Shaping a nanobody against a minor tail protein

The site on this minor tail protein posed a mixed chemical problem. Its largely helical surface set methionine, leucine, isoleucine and tryptophan among aspartates and glutamates, so a binder had to cover nonpolar side chains while leaving the nearby charges with water or a polar partner.

The target sequence was: MAEPTNPVEIESRIRDVVSYIAKGSAVVRNARDEYLAAKRKYQLALATKRQECSGSRSDREDMALIANAELWEQMDTSEVTMKYAQDKKDDLEKELSGLQTSARLIMQEYNVSGR

The starting nanobody was: QVQLQESGGGVVGPGGSLRLACAFSGRPLSRYSTAWFRQTPGEERDFVAAISPRRNRTSYGDFVEGRFTITRDNAKNTVNLQMNFLKPEDTADYYCAALNRKSVDDIPFYWGQGTQVTVSS

Predicted structure:
Amino acid sequence: MAEPTNPVEIESRIRDVVSYIAKGSAVVRNARDEYLAAKRKYQLALATKRQECSGSRSDREDMALIANAELWEQMDTSEVTMKYAQDKKDDLEKELSGLQTSARLIMQEYNVSGR
Amino acid sequence: QVQLQESGGGVVGPGGSLRLACAFSGRPLSRYSTAWFRQTPGEERDFVAAISPRRNRTSYGDFVEGRFTITRDNAKNTVNLQMNFLKPEDTADYYCAALNRKSVDDIPFYWGQGTQVTVSS
């Protein structure tokens, strides 16, 4: 659980987390764009190599796959990067939701006390 | 679990020859399509040659220009790359890779640690 216990600390933390979420959106978009570009490059290279190879369908697929192992590694790495960026942003959004709930409960305490 | 170990790298003059070997251990090479790649610092690994697991179907990168030959030795459980007429631009780390299409861990490629080839005058 986050530790802010007074209205000033909660507001400050909310402001910080909102800023981090906004920055995180650009990071996720850039990581997704890189993954999609790597995926397109890999898929085109596979299709090209299948047409260049001879033999059975199984042989041609295997030869296309192994010949493009580097592009597969690049695509796989970029997918992991994208998923990591998305997970970090999701964690911040969960923290914001929790901070907003805490702020609401504190304001309810003030209203009850002022009665 | 298959493991790959490259050997045969070294220093040679222009026009010379080297024979690289990729030794398979843990599993027979007859289950794997195998390829050689090469890499210079700061660049991506570049495809050199590949061979099918059971037939002598091969494929080569364009820069090979008939100078290299990939072969399989089932008795020694090795895949070899004979490199002839070597040029300075062939200087690189050479890696072998094997395709594992039936991996339960969803890891489709195994890589060796590499062997250095240096072509210099």

None of these nanobodies was made or assayed, and all structures and effects on binding were computed. Residues were numbered sequentially along each chain, without an antibody scheme. Each mutant was built from, and compared with, the best design so far, called the template.

In the starting model, the binding loops (CDR1, CDR2 and CDR3) covered target Met63, Leu65, Ile66 and Trp72, while framework aromatics lay against target Ala67 and Ala69. Binder Arg57, Arg101 and Arg45 formed salt bridges with target Asp59, Asp62 and Glu70, respectively.

The first mutant combined S33R in CDR1 with A98T in CDR3 and was predicted to impair binding severely. Binder Ser33 had rested on target Ile66, which Ala98 only grazed, and the mutant could not be placed reliably. Larger side chains may have crowded the isoleucine, although neither change could be blamed individually.

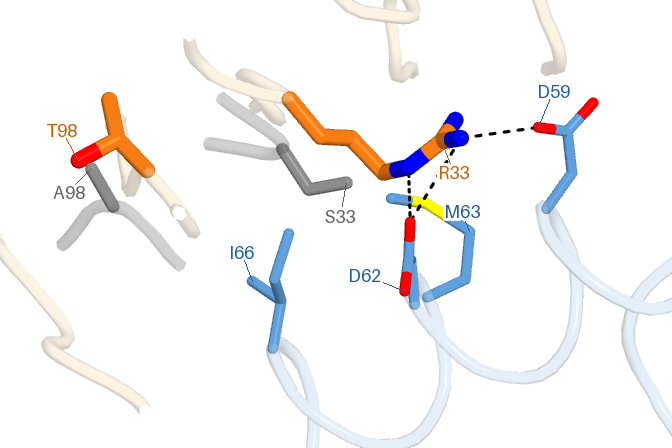
S33R and A98T are shown with target Asp59, Asp62, Met63 and Ile66, with old side chains gray, new ones orange and target residues blue. Only one of the repeated predictions is pictured each time, with dashes for its possible hydrogen bonds; the description keeps to bonds found in a majority of the models.

S59W in CDR2, together with P108V in CDR3, was predicted to be deleterious. Binder Ser59 had hydrogen-bonded to target Lys49, whereas the tryptophan lay against target Asp59 and Met63. Binder Pro108 had touched target Trp72, but the valine found no steady partner. Either loss could have outweighed the new packing.

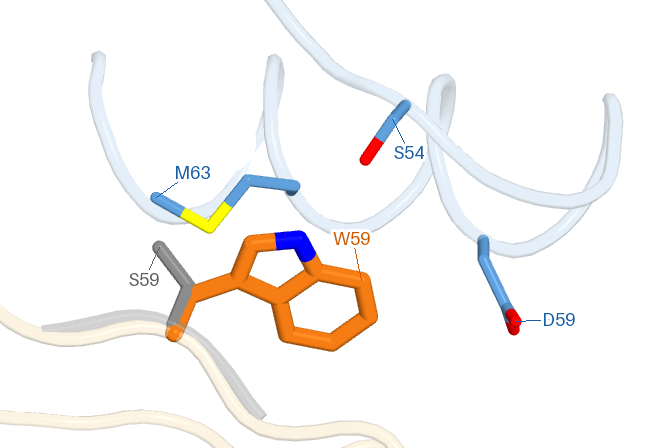
S59W is shown with target Ser54, Asp59 and Met63, the old binder overlaid on the new pose.

R57V in CDR2 was predicted to be neutral. The arginine had contacted target Gly55 and formed a salt bridge with target Asp59, while valine simply leaned on the aspartate. That ion pair apparently contributed little, as often happens where water competes for the charges. The template was kept.

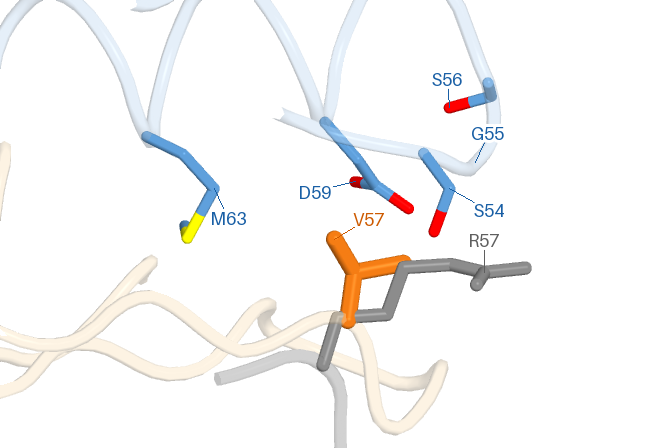
R57V is shown with target Gly55, Ser56, Asp59 and Met63.

Pairing R55M in CDR2 with L99I in CDR3 was predicted to be strongly deleterious. Binder Arg55 had only brushed target Asp59, but Leu99 had sat against target Asp62, Leu65 and Ile66. No dependable pose emerged. Isoleucine branches closer to the backbone than leucine and may have fitted the helix poorly, though the lost charge could also have mattered.

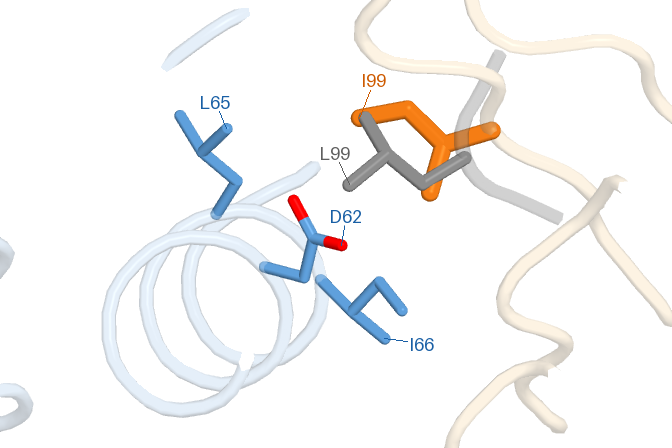
L99I is shown with target Asp62, Leu65 and Ile66.

T34G in CDR1 was predicted to improve binding, and this mutant became the template. Both threonine and glycine made only marginal contact with target Ile66, so direct packing did not explain the gain. Elsewhere, binder Ser52 gained contact with target Asp59, and binder Arg57 reached target Met63 while losing its salt bridge. Binder Phe37 and Leu99 drew away from target Ala69 and Asp62, respectively. Glycine may have let the neighboring backbone settle differently.

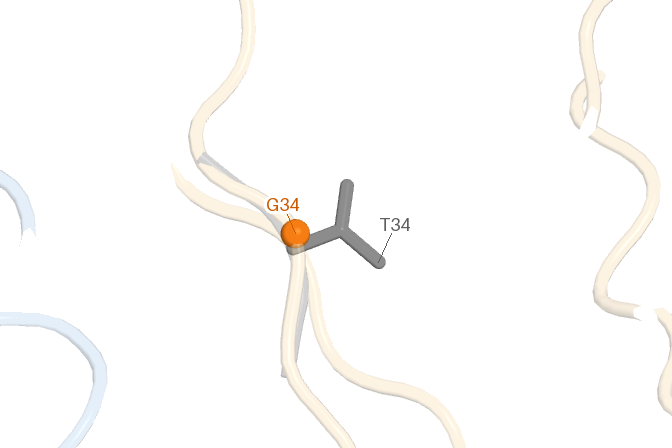
T34G is shown with no target residue close enough to draw.

A98L in CDR3 was predicted to impair binding. Like alanine, leucine scarcely reached target Ile66. Meanwhile, binder Phe47 lost contact with target Lys49, and binder Arg57 with target Asp59 and Met63. The added bulk seemed to disturb other parts of the interface without supplying useful surface.

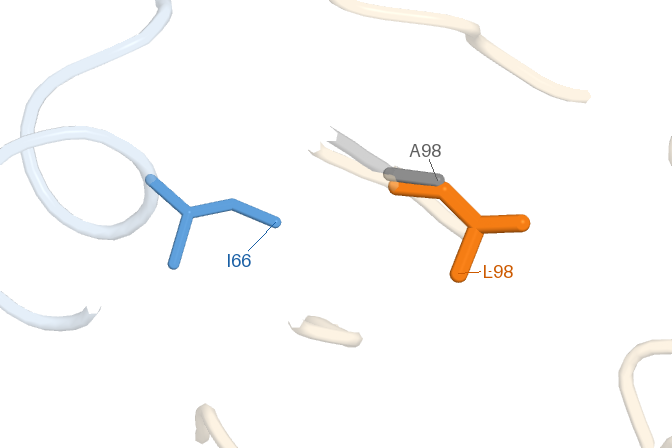
A98L is shown with target Ile66.

For L99W in CDR3, the predicted effect was highly deleterious. Leucine had covered target Leu65 and Ile66, and with tryptophan the model found no convincing arrangement. The broad, rigid indole probably could not reproduce leucine's fit, a preference for shape that would also accord with the earlier isoleucine mutant.

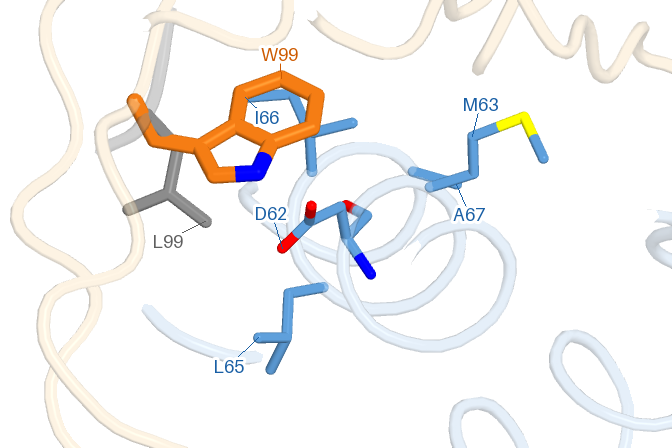
L99W is overlaid on the earlier pose, with target Asp62, Leu65 and Ile66.

F109Y in CDR3 was predicted to impair binding greatly. Phenylalanine had lain among target Leu65, Ile66, Ala69 and Trp72, and the tyrosine mutant had no trustworthy pose. One plausible cost was forcing a hydroxyl, held at the tip of a rigid ring, into nonpolar surroundings.

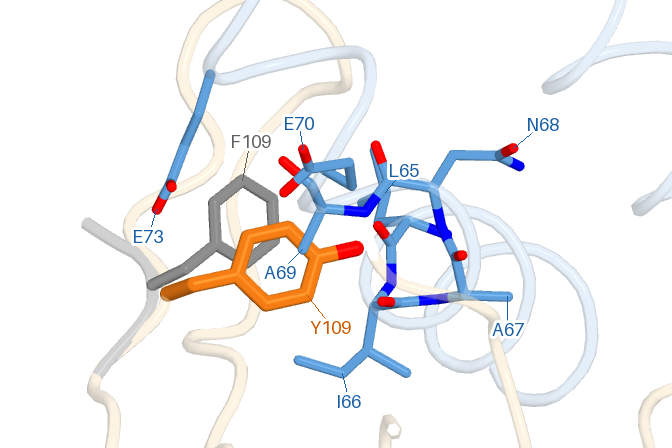
F109Y is overlaid on the earlier pose, with target Leu65, Ile66, Ala69 and Glu73.

S52T in CDR2 and F109R in CDR3 were together predicted to be beneficial, and both joined Gly34 in the template. Binder Ser52 had touched target Asp59 and Met63, whereas threonine touched Asp62 and Met63. Binder Arg109 gave up the ring's contacts with target Leu65, Ile66 and Ala69, but stayed against Trp72 and hydrogen-bonded to target Tyr42. Its long, flexible chain may have carried a polar group to a partner that tyrosine could not reach. Binder Arg57 also recovered its salt bridge, and binder Phe37 gained contact with target Ala69 and Glu70, although binder Arg45 lost a salt bridge to target Glu73. The credit could not be divided between the two changes.

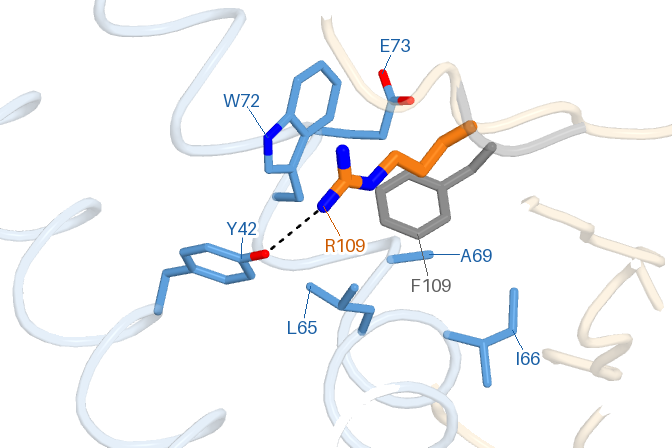
F109R is shown with target Tyr42, Leu65, Ala69 and Trp72.

The mutant carrying I51Y in CDR2 and R109K in CDR3 was predicted to impair binding sharply. Binder Ile51 had hardly met target Met63, while Arg109 had engaged target Tyr42 and Trp72. The new complex was too uncertain to interpret. Lysine kept the charge but lacked arginine's reach and flat guanidinium group, though the tyrosine could equally have disrupted CDR2.

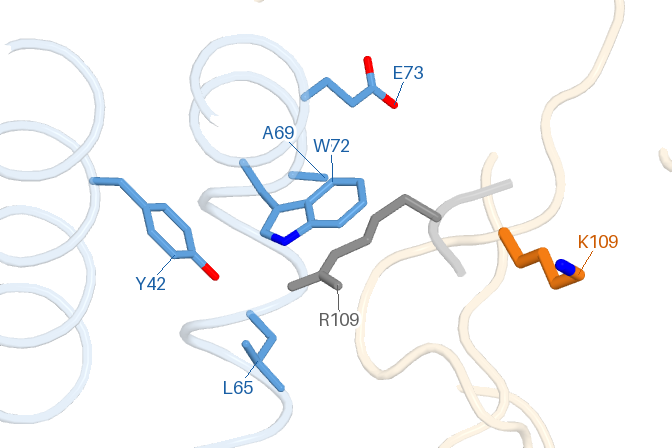
R109K is shown with target Tyr42, Trp72 and Glu73.

G34P in CDR1 was predicted to be severely deleterious. Glycine's faint contact with target Ile66 disappeared and the pose shifted. Binder Ser33 and Ala35 both left Ile66, while binder Phe37 moved from target Ala67 to Trp72 and Glu73. With glycine ahead of threonine and proline far behind, this position appeared to favor backbone freedom.

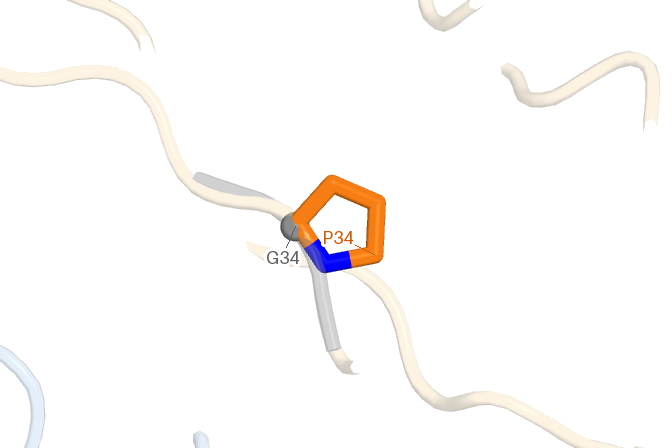
G34P is shown with the old binder overlaid on the new pose and no target residue close enough to draw.

Combining P53G in CDR2 with R109Y in CDR3 was predicted to impair binding heavily. Binder Pro53 had rested on target Asp62, and Arg109 had linked target Tyr42 and Trp72. No reliable placement remained. Tyrosine had already fared poorly at this position, but exchanging a rigid proline for glycine may also have loosened CDR2.

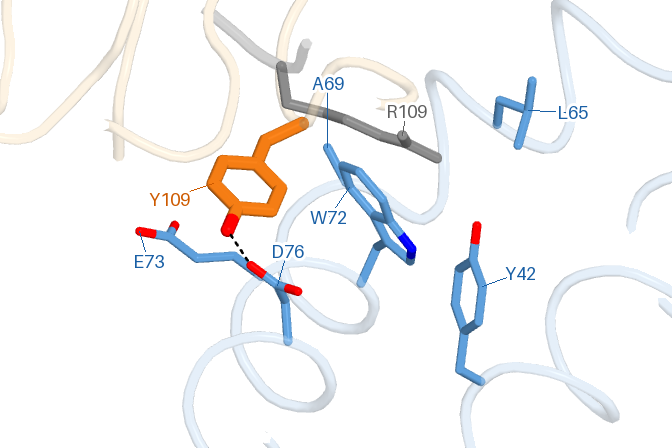
R109Y is shown with target Tyr42, Trp72, Glu73 and Asp76.

A98P in CDR3 was predicted to be very deleterious. Alanine had skimmed target Ile66, whereas proline, in a displaced pose, skimmed Trp72. Binder Ser33 and Ala35 lost their hold on Ile66, and binder Asp46 came near the similarly charged target Glu70. Every replacement tried for Ala98 was consistent with a small residue indirectly supporting the binding face.

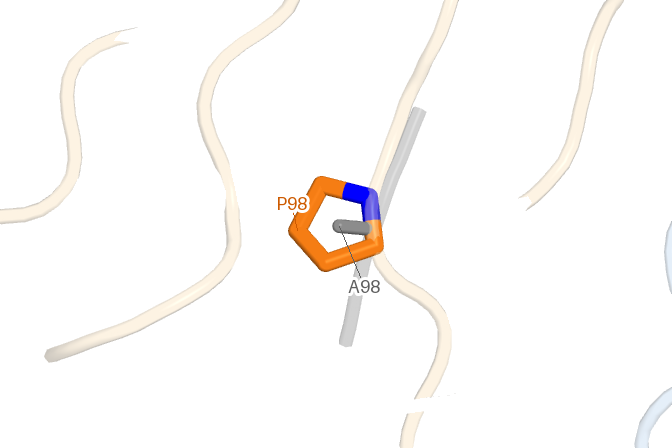
A98P is shown with the old binder overlaid on the new pose and no target residue near enough to draw.

S59I in CDR2 was predicted to impair binding drastically. In this template, serine hydrogen-bonded to target Lys49 and touched target Met63, and the isoleucine mutant could not be positioned with confidence. Like the earlier tryptophan, isoleucine removed the hydroxyl and added bulk, suggesting that a small polar group suited this spot.

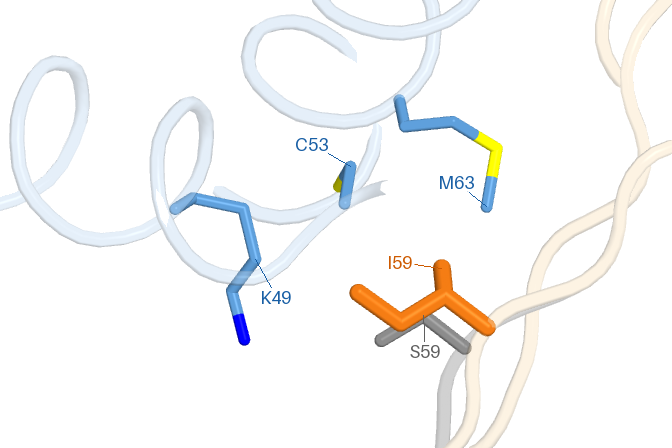
S59I is shown with target Lys49, Cys53 and Met63.

With A50Y in CDR2, the predicted effect was strongly deleterious. Alanine had sat directly against target Met63, and tyrosine yielded no credible complex. Where a methyl group already reached the target, there was probably no room for a ring.

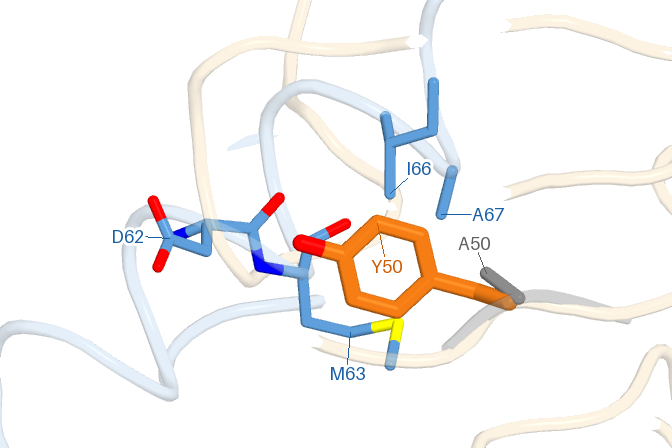
A50Y is overlaid on the earlier pose, with target Asp62, Met63, Ile66 and Ala67.

A35P in CDR1 was predicted to impair binding severely. Alanine had pressed against target Ile66, and proline left the pose unresolved. Proline lacks a backbone amide hydrogen and restricts the chain, so it may have distorted the surface that received the isoleucine.

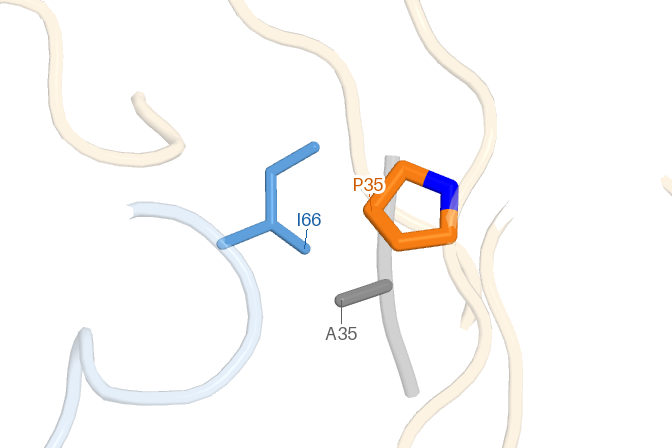
A35P is shown with target Ile66.

A35Y in CDR1, accompanied by R55N in CDR2, was predicted to be highly deleterious. The nanobody adopted a different pose, with tyrosine on target Ala69 where alanine had met Ile66. In the template, binder Arg55 had a hydrogen bond to target Ser56 and a salt bridge to target Asp59, while asparagine only hydrogen-bonded to Asp59. Crowding, loss of charge or both could have been responsible.

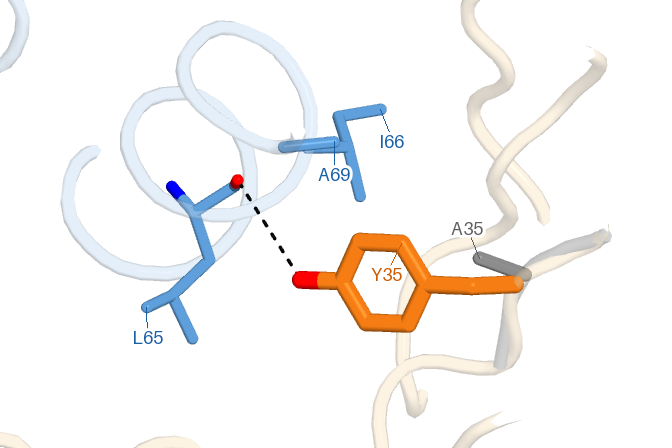
A35Y is shown with target Leu65, Ile66 and Ala69, the old binder overlaid on the new pose.

The best design overall carried T34G, S52T and F109R. Together these changes were predicted to improve binding greatly over the start, with moderate confidence in the modelled interface.

Its sequence was: QVQLQESGGGVVGPGGSLRLACAFSGRPLSRYSGAWFRQTPGEERDFVAAITPRRNRTSYGDFVEGRFTITRDNAKNTVNLQMNFLKPEDTADYYCAALNRKSVDDIPRYWGQGTQVTVSS

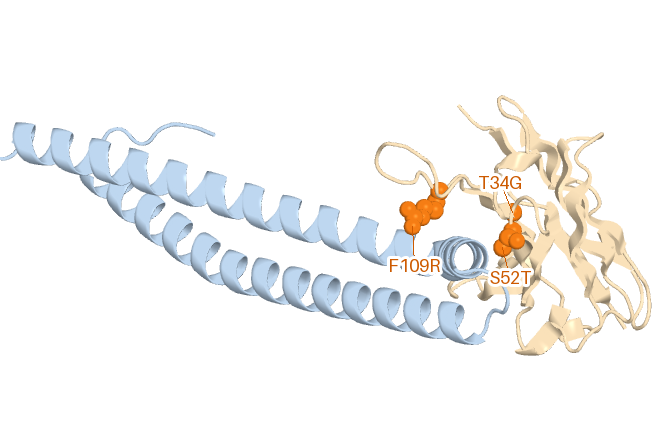
The whole final complex is shown with the target pale blue, the binder pale orange and the side chains changed by T34G, S52T and F109R as orange spheres.

The predictions favored a binder that left room for target Met63 and Ile66, receiving them against small side chains at Ser33, Ala35 and Ala50, with binder Leu99 covering target Leu65 and Ile66. Binder Gly34 and Ala98 seemed to support this surface indirectly. Framework Phe37, Phe47 and Trp111 covered the helix around target Ala67 and Ala69, although they were never varied.

Around that center, the favored design placed Ser59 by target Lys49 and, as a jointly introduced pair, Thr52 by target Asp62 and Met63 and Arg109 by target Tyr42 and Trp72. Binder Arg45, Arg55, Arg57 and Arg101 met the target's acids, though Arg57 had appeared dispensable in the starting design. The predictions argued against added bulk at binder positions 50, 98 and 99, proline at 34, 35 or 98, tyrosine at 109, and a nonpolar replacement for Ser59.